# Minibinder replacements against a Marinobacter DUF3015 protein

The target is a DUF3015 domain-containing protein from Marinobacter.

Target sequence: MTTGTLGCQTNQSVQSMAMYMDSNIDKVARDMSRGSGENLDTLAVLLGVDETDRDTFRKVLQDNFASIFPNADTTSGEAVDDIVALLEQNDALSKYVAA

Starting minibinder: SNHPYKNLPISKKEAKVIKKIFEEAGGVEIEIDEDLEDSQLGLNLIVQLIDKVEEVVSSPKERRRIYDKAIELVKEFNPEKGENYKNFVEILVN

Predicted structure:
């Protein structure tokens, strides 16, 4: 059985992003603040964001950087929760975090 | 703990002031990306400062001195924006 199945399972992509964030939060924060970079693009890949939506993905996260990372003590779990909430609210991006 | 900060919007006019502050403090060249919205300009400028200072200054202590000076000068221009940049430095600099 796949190791990604946890009963709430319908969003394995979010779990993959969460695991990446756990190990790479500082690099992701830096790339997100720039609106570009390999770690930000890795998030898009893990969520399956189509190339046509990649610019919107980067812009939404950059625009909301301070909400995702309100201080230096922000945990990866907190950041992921905020990222998911932001994507859920965007018509073009909600499909990538849908259950 | 401190109140969460938003990406404070700055105008293109304000971005030019902050660009000059960062160039003086860091000894680096800062560019204004005209395609960015007002809510993105401020974060973009401080990230450029950090990135470019890291390219030319190897000492973390000296880098920190530069960021502190830049923040202090921005606070003289606008205290709220200076505090916002201080928070970004705290988040972005290891």
């Amino acid at each position: 059985m796949t190791t990604g199945t946890l009963g709430c399972q319908t969003n394995q992509s979010v779990q993959s992003m969460a695991m990446y964030m756990d190990s790479n939060i500082d690099k992701v924060a830096r790339d997100m603040s720039r609106g570009s970079g390999e770690n930000l693009d890795t998030l898009a890949v893990l969520l399956g964001v189509d190339e046509t939506d990649r610019d919107t993905f980067r812009k939404v996260l950059q625009d909301n950087f301070a909400s995702i990372f309100p201080n230096a003590d922000t945990t990866s779990g907190e950041a992921v929760d905020d990222i998911v909430a932001l994507l859920e609210q965007n018509d073009a991006l909600s499909k990538y975090v849908a259950a | 703990s401190n109140h969460p900060y938003k990406n404070l919007p700055i105008s293109k006019k304000e971005a030019k002031v902050i660009k000059k502050i960062f160039e003086e403090a860091g000894g680096v060249e800062i560019e204004i990306d005209e395609d960015l919205e007002d809510s993105q300009l401020g974060l973009n400028l401080i990230v450029q400062l950090i990135d470019k200072v890291e390219e030319v200054v190897s000492s973390p202590k000296e880098r920190r001195r530069i960021y502190d000076k830049a923040i202090e000068l921005v606070k003289e221009f606008n205290p709220e924006k200076g505090e916002n940049y201080k928070n970004f430095v705290e988040i972005l600099v290891n």

All structures and outcomes here are computed predictions, with no experimental measurement behind them.

## Variant 1: P4L/S39H/Q40I/F88Q

The modelled interaction gets weaker, and the starting design remains the baseline. In that design, binder loop residue Q40 rests against target D63, and F88 in helix 4 lies on target F65. Loop residues P4 and S39 make no lasting contact. The variant cannot be placed reliably on the target. Trading an aromatic ring for a polar amide beside F65 is a plausible cause, though the replacements are not tested separately.

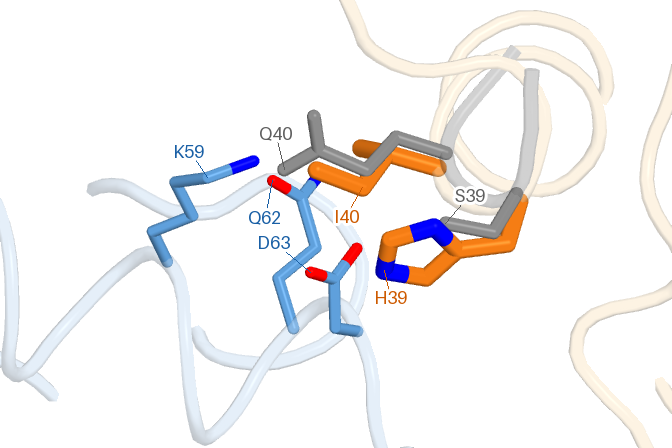
Binder Q40I and S39H, overlaid on the earlier pose near target K59, Q62 and D63, with old side chains gray, new ones orange and target residues blue. Dashes in these pictures mark polar contacts in a single prediction; the description keeps to bonds found in a majority of the models.

## Variant 2: S39N/N84Q

This pair gives a large predicted gain and becomes the baseline. Binder loop position 39 has no persistent target contact as either serine or asparagine. In helix 4, the longer Q84 just reaches target A66, which N84 did not. So light a touch does not explain the size of the gain, and neither replacement can be credited alone.

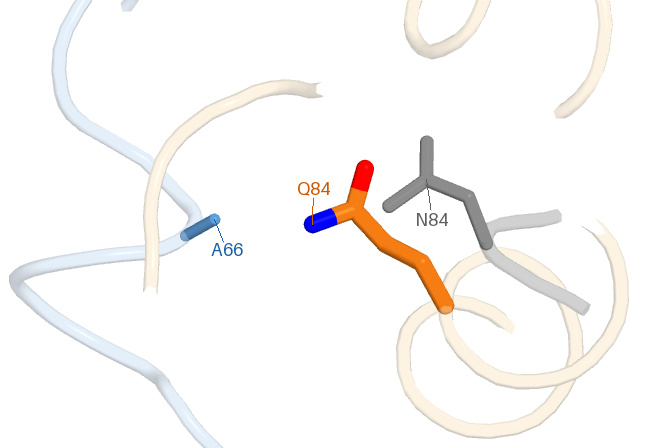
Binder N84Q beside target A66.

## Variant 3: Q40V/N44D

The modelled interface deteriorates sharply, so the baseline stays. There, binder Q40 hydrogen-bonds to target D63, while N44 in helix 2 has no regular partner. Valine cannot make that bond, and aspartate adds negative charge near a target surface that includes acidic D63. With no dependable model of the bound variant, it is unclear whether either effect is responsible.

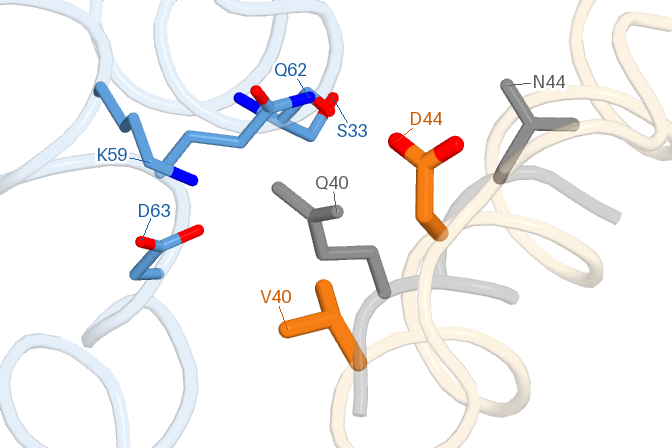
Binder Q40V and N44D, overlaid on the earlier pose near target S33, K59, Q62 and D63.

## Variant 4: N7R/L43F

These replacements are predicted to impair binding severely and are dropped. Binder loop residue N7 hydrogen-bonds to the target backbone at Q62, D63 and A66, and L43 in helix 2 nestles against target S33 and F65. The variant's position on the target is uncertain. Arginine may be too long to reproduce the backbone bonds, and phenylalanine may fit the leucine site poorly.

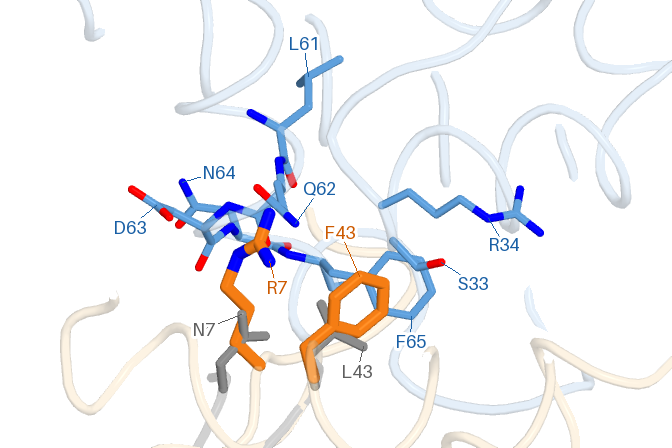
Binder N7R and L43F, overlaid on the earlier pose near target S33, R34 and L61 through F65.

## Variant 5: I46T/V56T

A large predicted loss leaves the baseline unchanged. Both positions lie in binder helix 2, and neither engages the target before or after replacement. Elsewhere, binder E37 gains a salt bridge to target K59 but also approaches the similarly charged D63. These contacts do not readily explain the loss. Threonine is more polar than either original residue, so it may loosen the binder's own packing.

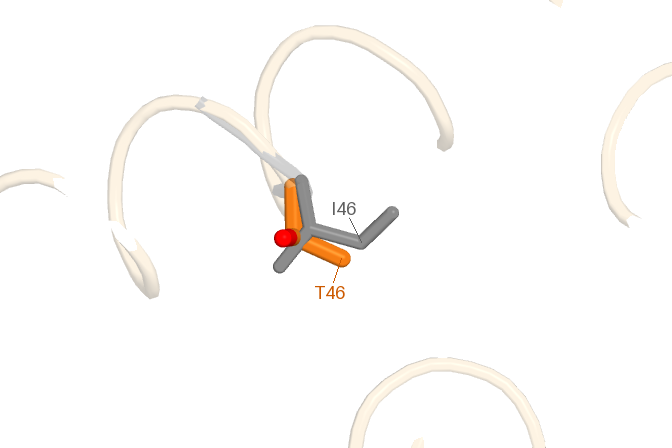
Binder I46T, with no target residue near enough to be drawn.

## Variant 6: Y5H/K6R/L43F/L92K

The modelled interaction gets much weaker, and nothing is kept. In the baseline's opening loop, Y5 lies against target P70 and shares a backbone hydrogen bond with target S67, while K6 brushes target A66 and S67. Binder L43 meets target S33 and F65. Binder L92, in helix 4, sits among target A29, R30, S33 and F65, with a backbone hydrogen bond to R30.

No trustworthy arrangement emerges for the variant. Lysine at 92 would bring positive charge into a snug site beside an arginine, but L43F, shared with variant 4, is also suspect.

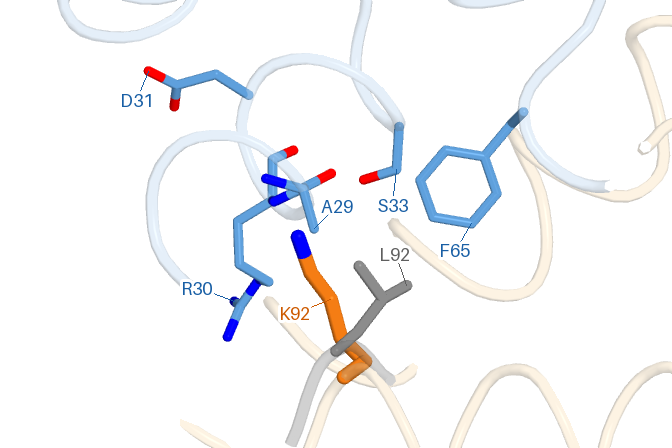
Binder L92K, overlaid on the earlier pose near target A29, R30, D31, S33 and F65.

## Variant 7: H3L/L92Q

This combination is expected to hurt considerably and is set aside. Binder loop residue H3 only skims target S67, whereas L92 is lodged between target A29, R30, S33 and F65. How the variant would sit is unresolved. Since L92 has the more substantial role, its replacement is the likelier cause, suggesting that even an uncharged polar side chain suits this site poorly.

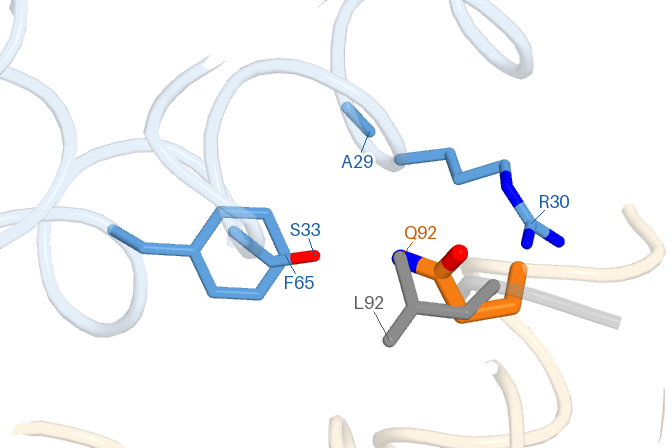
Binder L92Q with target A29, R30, S33 and F65.

## Variant 8: N7D/E90D

The result is a large predicted loss, and the baseline holds. Binder position 90, in helix 4, grazes target A72 with either acidic residue. The visible change is at binder position 7, where the hydrogen bonds to the backbone of target Q62, D63 and A66 give way to a faint contact with A66. Aspartate has nearly the shape of asparagine but lacks its amide NH2, so it cannot donate to backbone carbonyls. That probably accounts for much of the loss, although N7D is not tested alone.

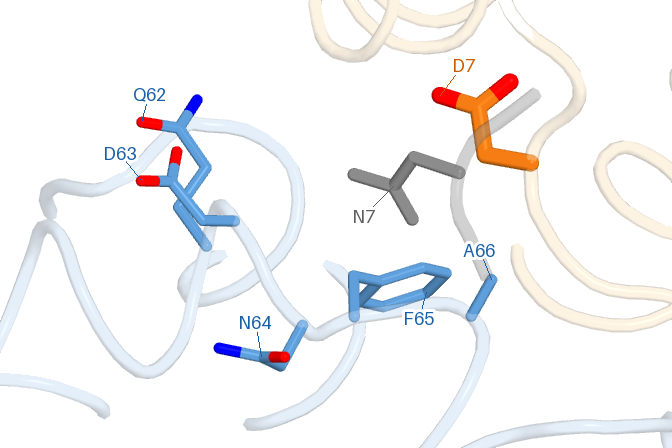
Binder N7D beside target Q62 through A66.

## Variant 9: H3Q/E37Y/L43I/V47A

Predicted binding is strongly impaired, and the variant is discarded. Binder loop residues H3 and E37 have only marginal contacts in the baseline, with target S67 and K59 respectively. Helix 2 is more involved, setting L43 against target S33 and F65, and V47 against target S33 and R34. The variant yields no reliable complex. Isoleucine branches closer to the backbone than leucine, and alanine is smaller than valine, so together they may spoil the fit around S33.

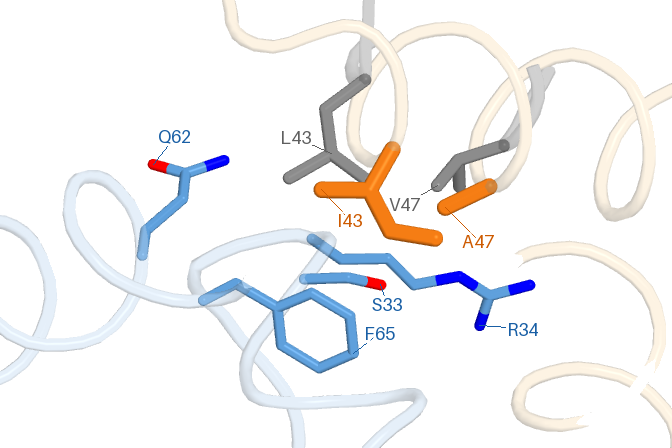
Binder L43I and V47A with target S33, R34, Q62 and F65.

## Variant 10: N87K/I91M

The modelled interface deteriorates markedly, so both helix 4 replacements are dropped. Binder position 87 touches target P70 lightly as either asparagine or lysine. Binder I91 lies against target F65, F69 and N71, whereas M91 keeps F69, reaches A29 and leaves the others. The binder also shifts on the target. Compact, branched isoleucine may hold this spot better than flexible methionine, though the new lysine could contribute to the shift.

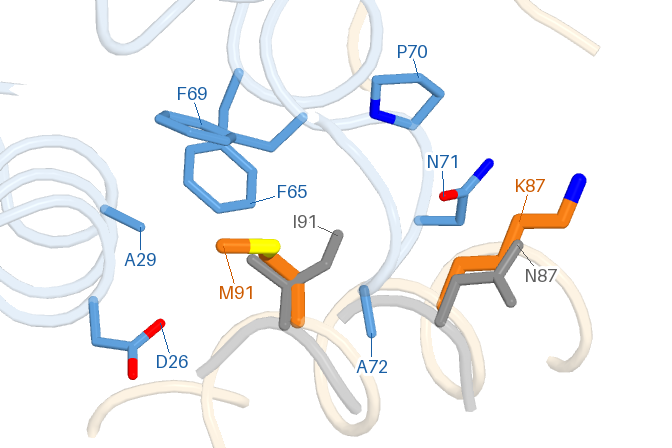
Binder I91M and N87K with target D26, A29, F65 and F69 through A72.

## Variant 11: E54R/I91V

This pair is expected to hurt binding badly and is not retained. Binder E54, in helix 2, forms a salt bridge with target R30, and arginine would turn that attraction into repulsion. Valine at 91 offers one carbon fewer to target F65, F69 and N71. Either could matter, but the variant's placement is too uncertain to show what happens at these sites.

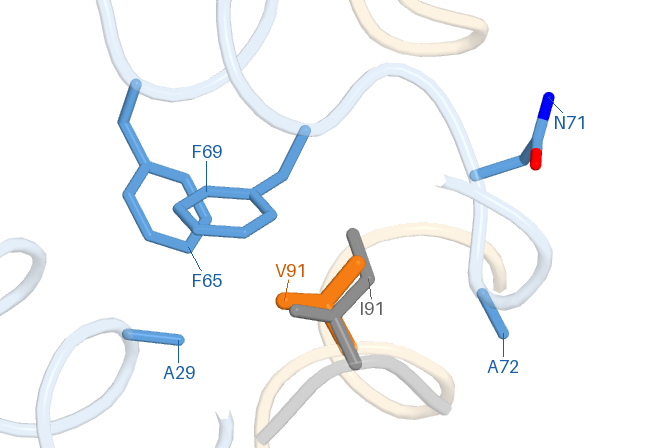
Binder I91V, overlaid on the earlier pose near target A29, F65, F69, N71 and A72.

## Variant 12: F88L/N94V

The modelled interaction weakens greatly, leaving the baseline in place. Binder F88 lies against target F65 and A66, but L88 only brushes F65. At the binder's C-terminus, V94 still rests on target D26 but loses the hydrogen bond N94 made to it. A new bond from binder N7 to the backbone of target F65 does not rescue the variant. Both the lost aromatic surface and the lost polar contact are plausible causes.

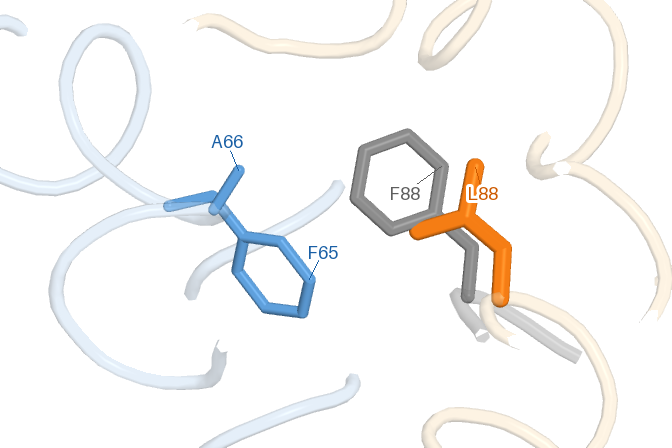
Binder F88L with target F65 and A66.

## Variant 13: F88Y/L92W

A steep predicted loss follows, and neither replacement is carried forward. In the baseline, binder F88 and L92 both meet target F65, with L92 also fitted against target A29, R30 and S33. The variant has no well-defined bound position. Tryptophan may be too bulky for the L92 site, and tyrosine adds a hydroxyl that might lack a partner.

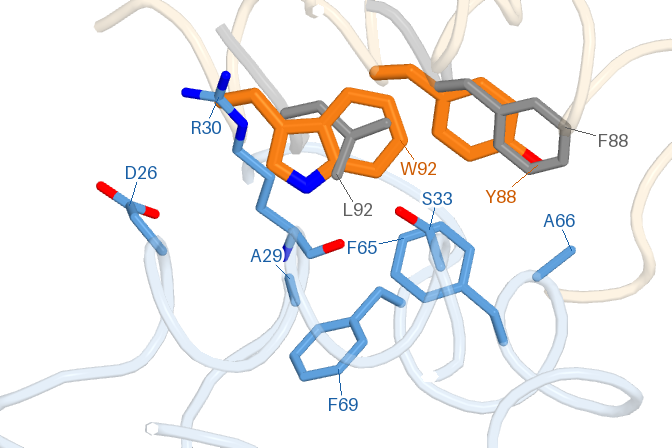
Binder L92W and F88Y with target D26, A29, R30, S33, F65, A66 and F69.

## Variant 14: K16E/Q40V/E55A/F88W

The modelled interface improves, making this the new baseline. Binder positions 16 in helix 1 and 55 in helix 2 have no sustained target contact before or after. V40 exchanges glutamine's hydrogen bond to target D63 for close packing with target Q62 and D63. W88 keeps an aromatic ring on target F65, though no longer on A66. Binder I91 loses F65, while binder E37 gains a salt bridge to target K59 and nears the negative charge of D63.

No single replacement can claim the gain. Valine at 40 is evidently acceptable here, which points to N44D as the likelier problem in variant 3.

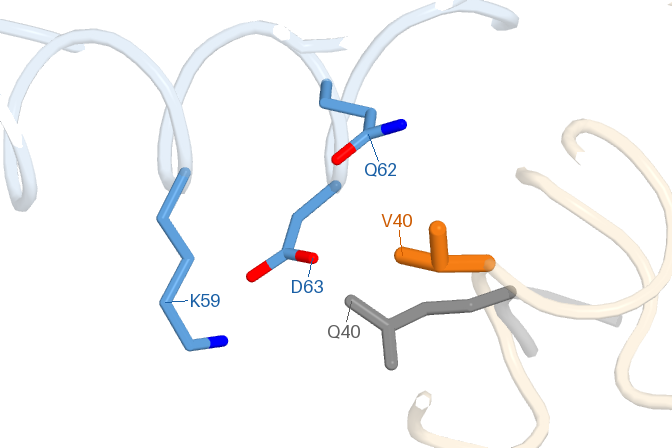
Binder Q40V with target K59, Q62 and D63.

## Variant 15: L43E/E90R

These replacements are predicted to impair binding heavily, so variant 14 stays the baseline. Binder L43 sits against target S33 and F65, while E90 merely skims target A72. The variant cannot be positioned with any certainty. Glutamate at 43 is the stronger suspect, since sheltering a carboxylate against a phenyl ring would cost it favorable interactions with water.

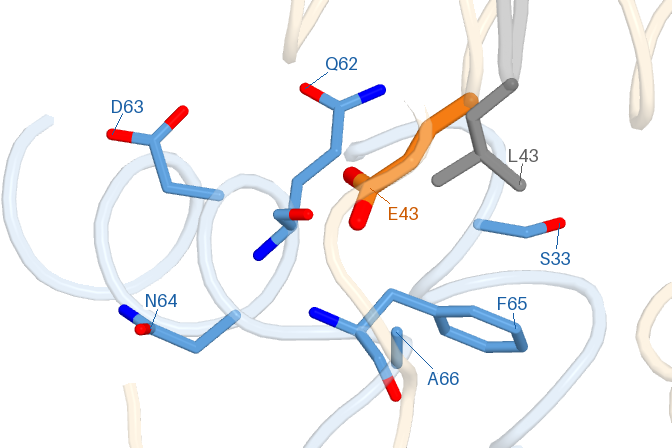
Binder L43E, overlaid on the earlier pose near target S33 and Q62 through A66.

## Variant 16: E37D/A70M

This pair brings a predicted gain and is adopted. Binder D37, like the longer E37, forms a salt bridge with target K59 while lying near acidic D63. Binder position 70, in helix 3, has no lasting target contact as alanine or methionine. The contacts therefore leave the gain unexplained, and it could come from either replacement.

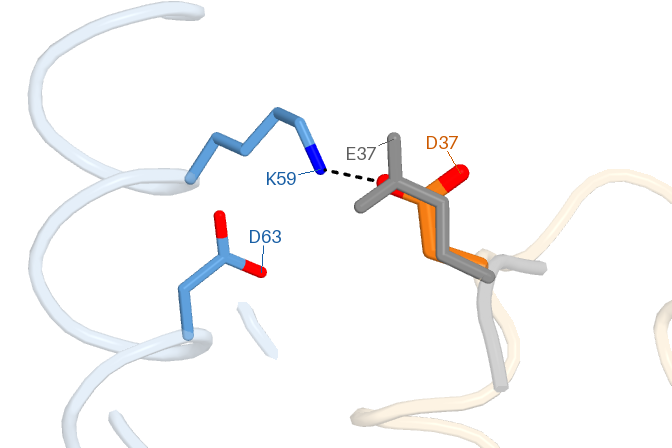
Binder E37D with target K59 and D63.

## The final design and what the target favors

Variant 16 is the best design overall, with a confidently modelled interface and a large predicted gain over the start. It carries K16E/E37D/S39N/Q40V/E55A/A70M/N84Q/F88W.

Final sequence: SNHPYKNLPISKKEAEVIKKIFEEAGGVEIEIDEDLDDNVLGLNLIVQLIDKVEAVVSSPKERRRIYDKMIELVKEFNPEKGEQYKNWVEILVN

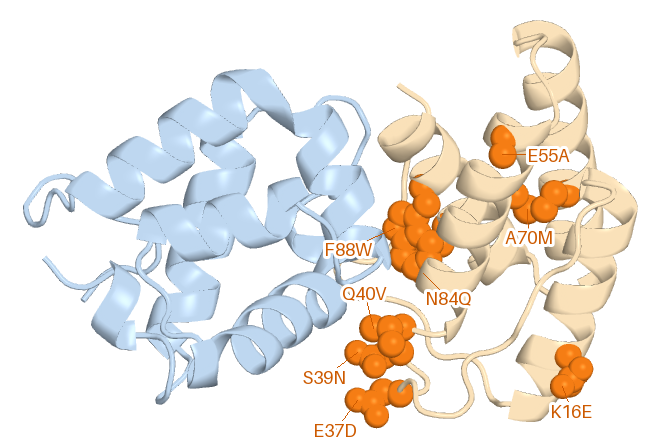
The whole final complex, with the target pale blue, the binder pale orange and side chains that differ from the start as orange spheres.

The predictions favor a closely fitted nonpolar surface over target A29, S33, F65 and F69, supplied by binder L43, V47, W88, I91 and L92. Position 88 appears to want an aromatic ring against F65, with phenylalanine and tryptophan both present in improved designs. Every variant that alters binder position 43, 47, 91 or 92 fares much worse, although each carries other replacements too.

Around this patch, the models favor acidic binder residues facing the target's basic ones: D51 with R30 and R34, E54 with R30, and D37 with K59. Binder N7 supplies a short, neutral amide for the target backbone at Q62, D63 and A66. In the final model, binder N39 hydrogen-bonds to target D63, and V40 rests against target Q62 and D63. Target P70 meets the ring of binder Y5 and forms a backbone hydrogen bond with binder N87.

The predictions argue against charged, polar or oversized side chains at binder positions 43 and 92, losing the amide at 7 or the ring at 88, and placing positive charge opposite target R30. They also caution against making nonpolar binder residues such as I46 and V56 polar, even where they do not touch the target.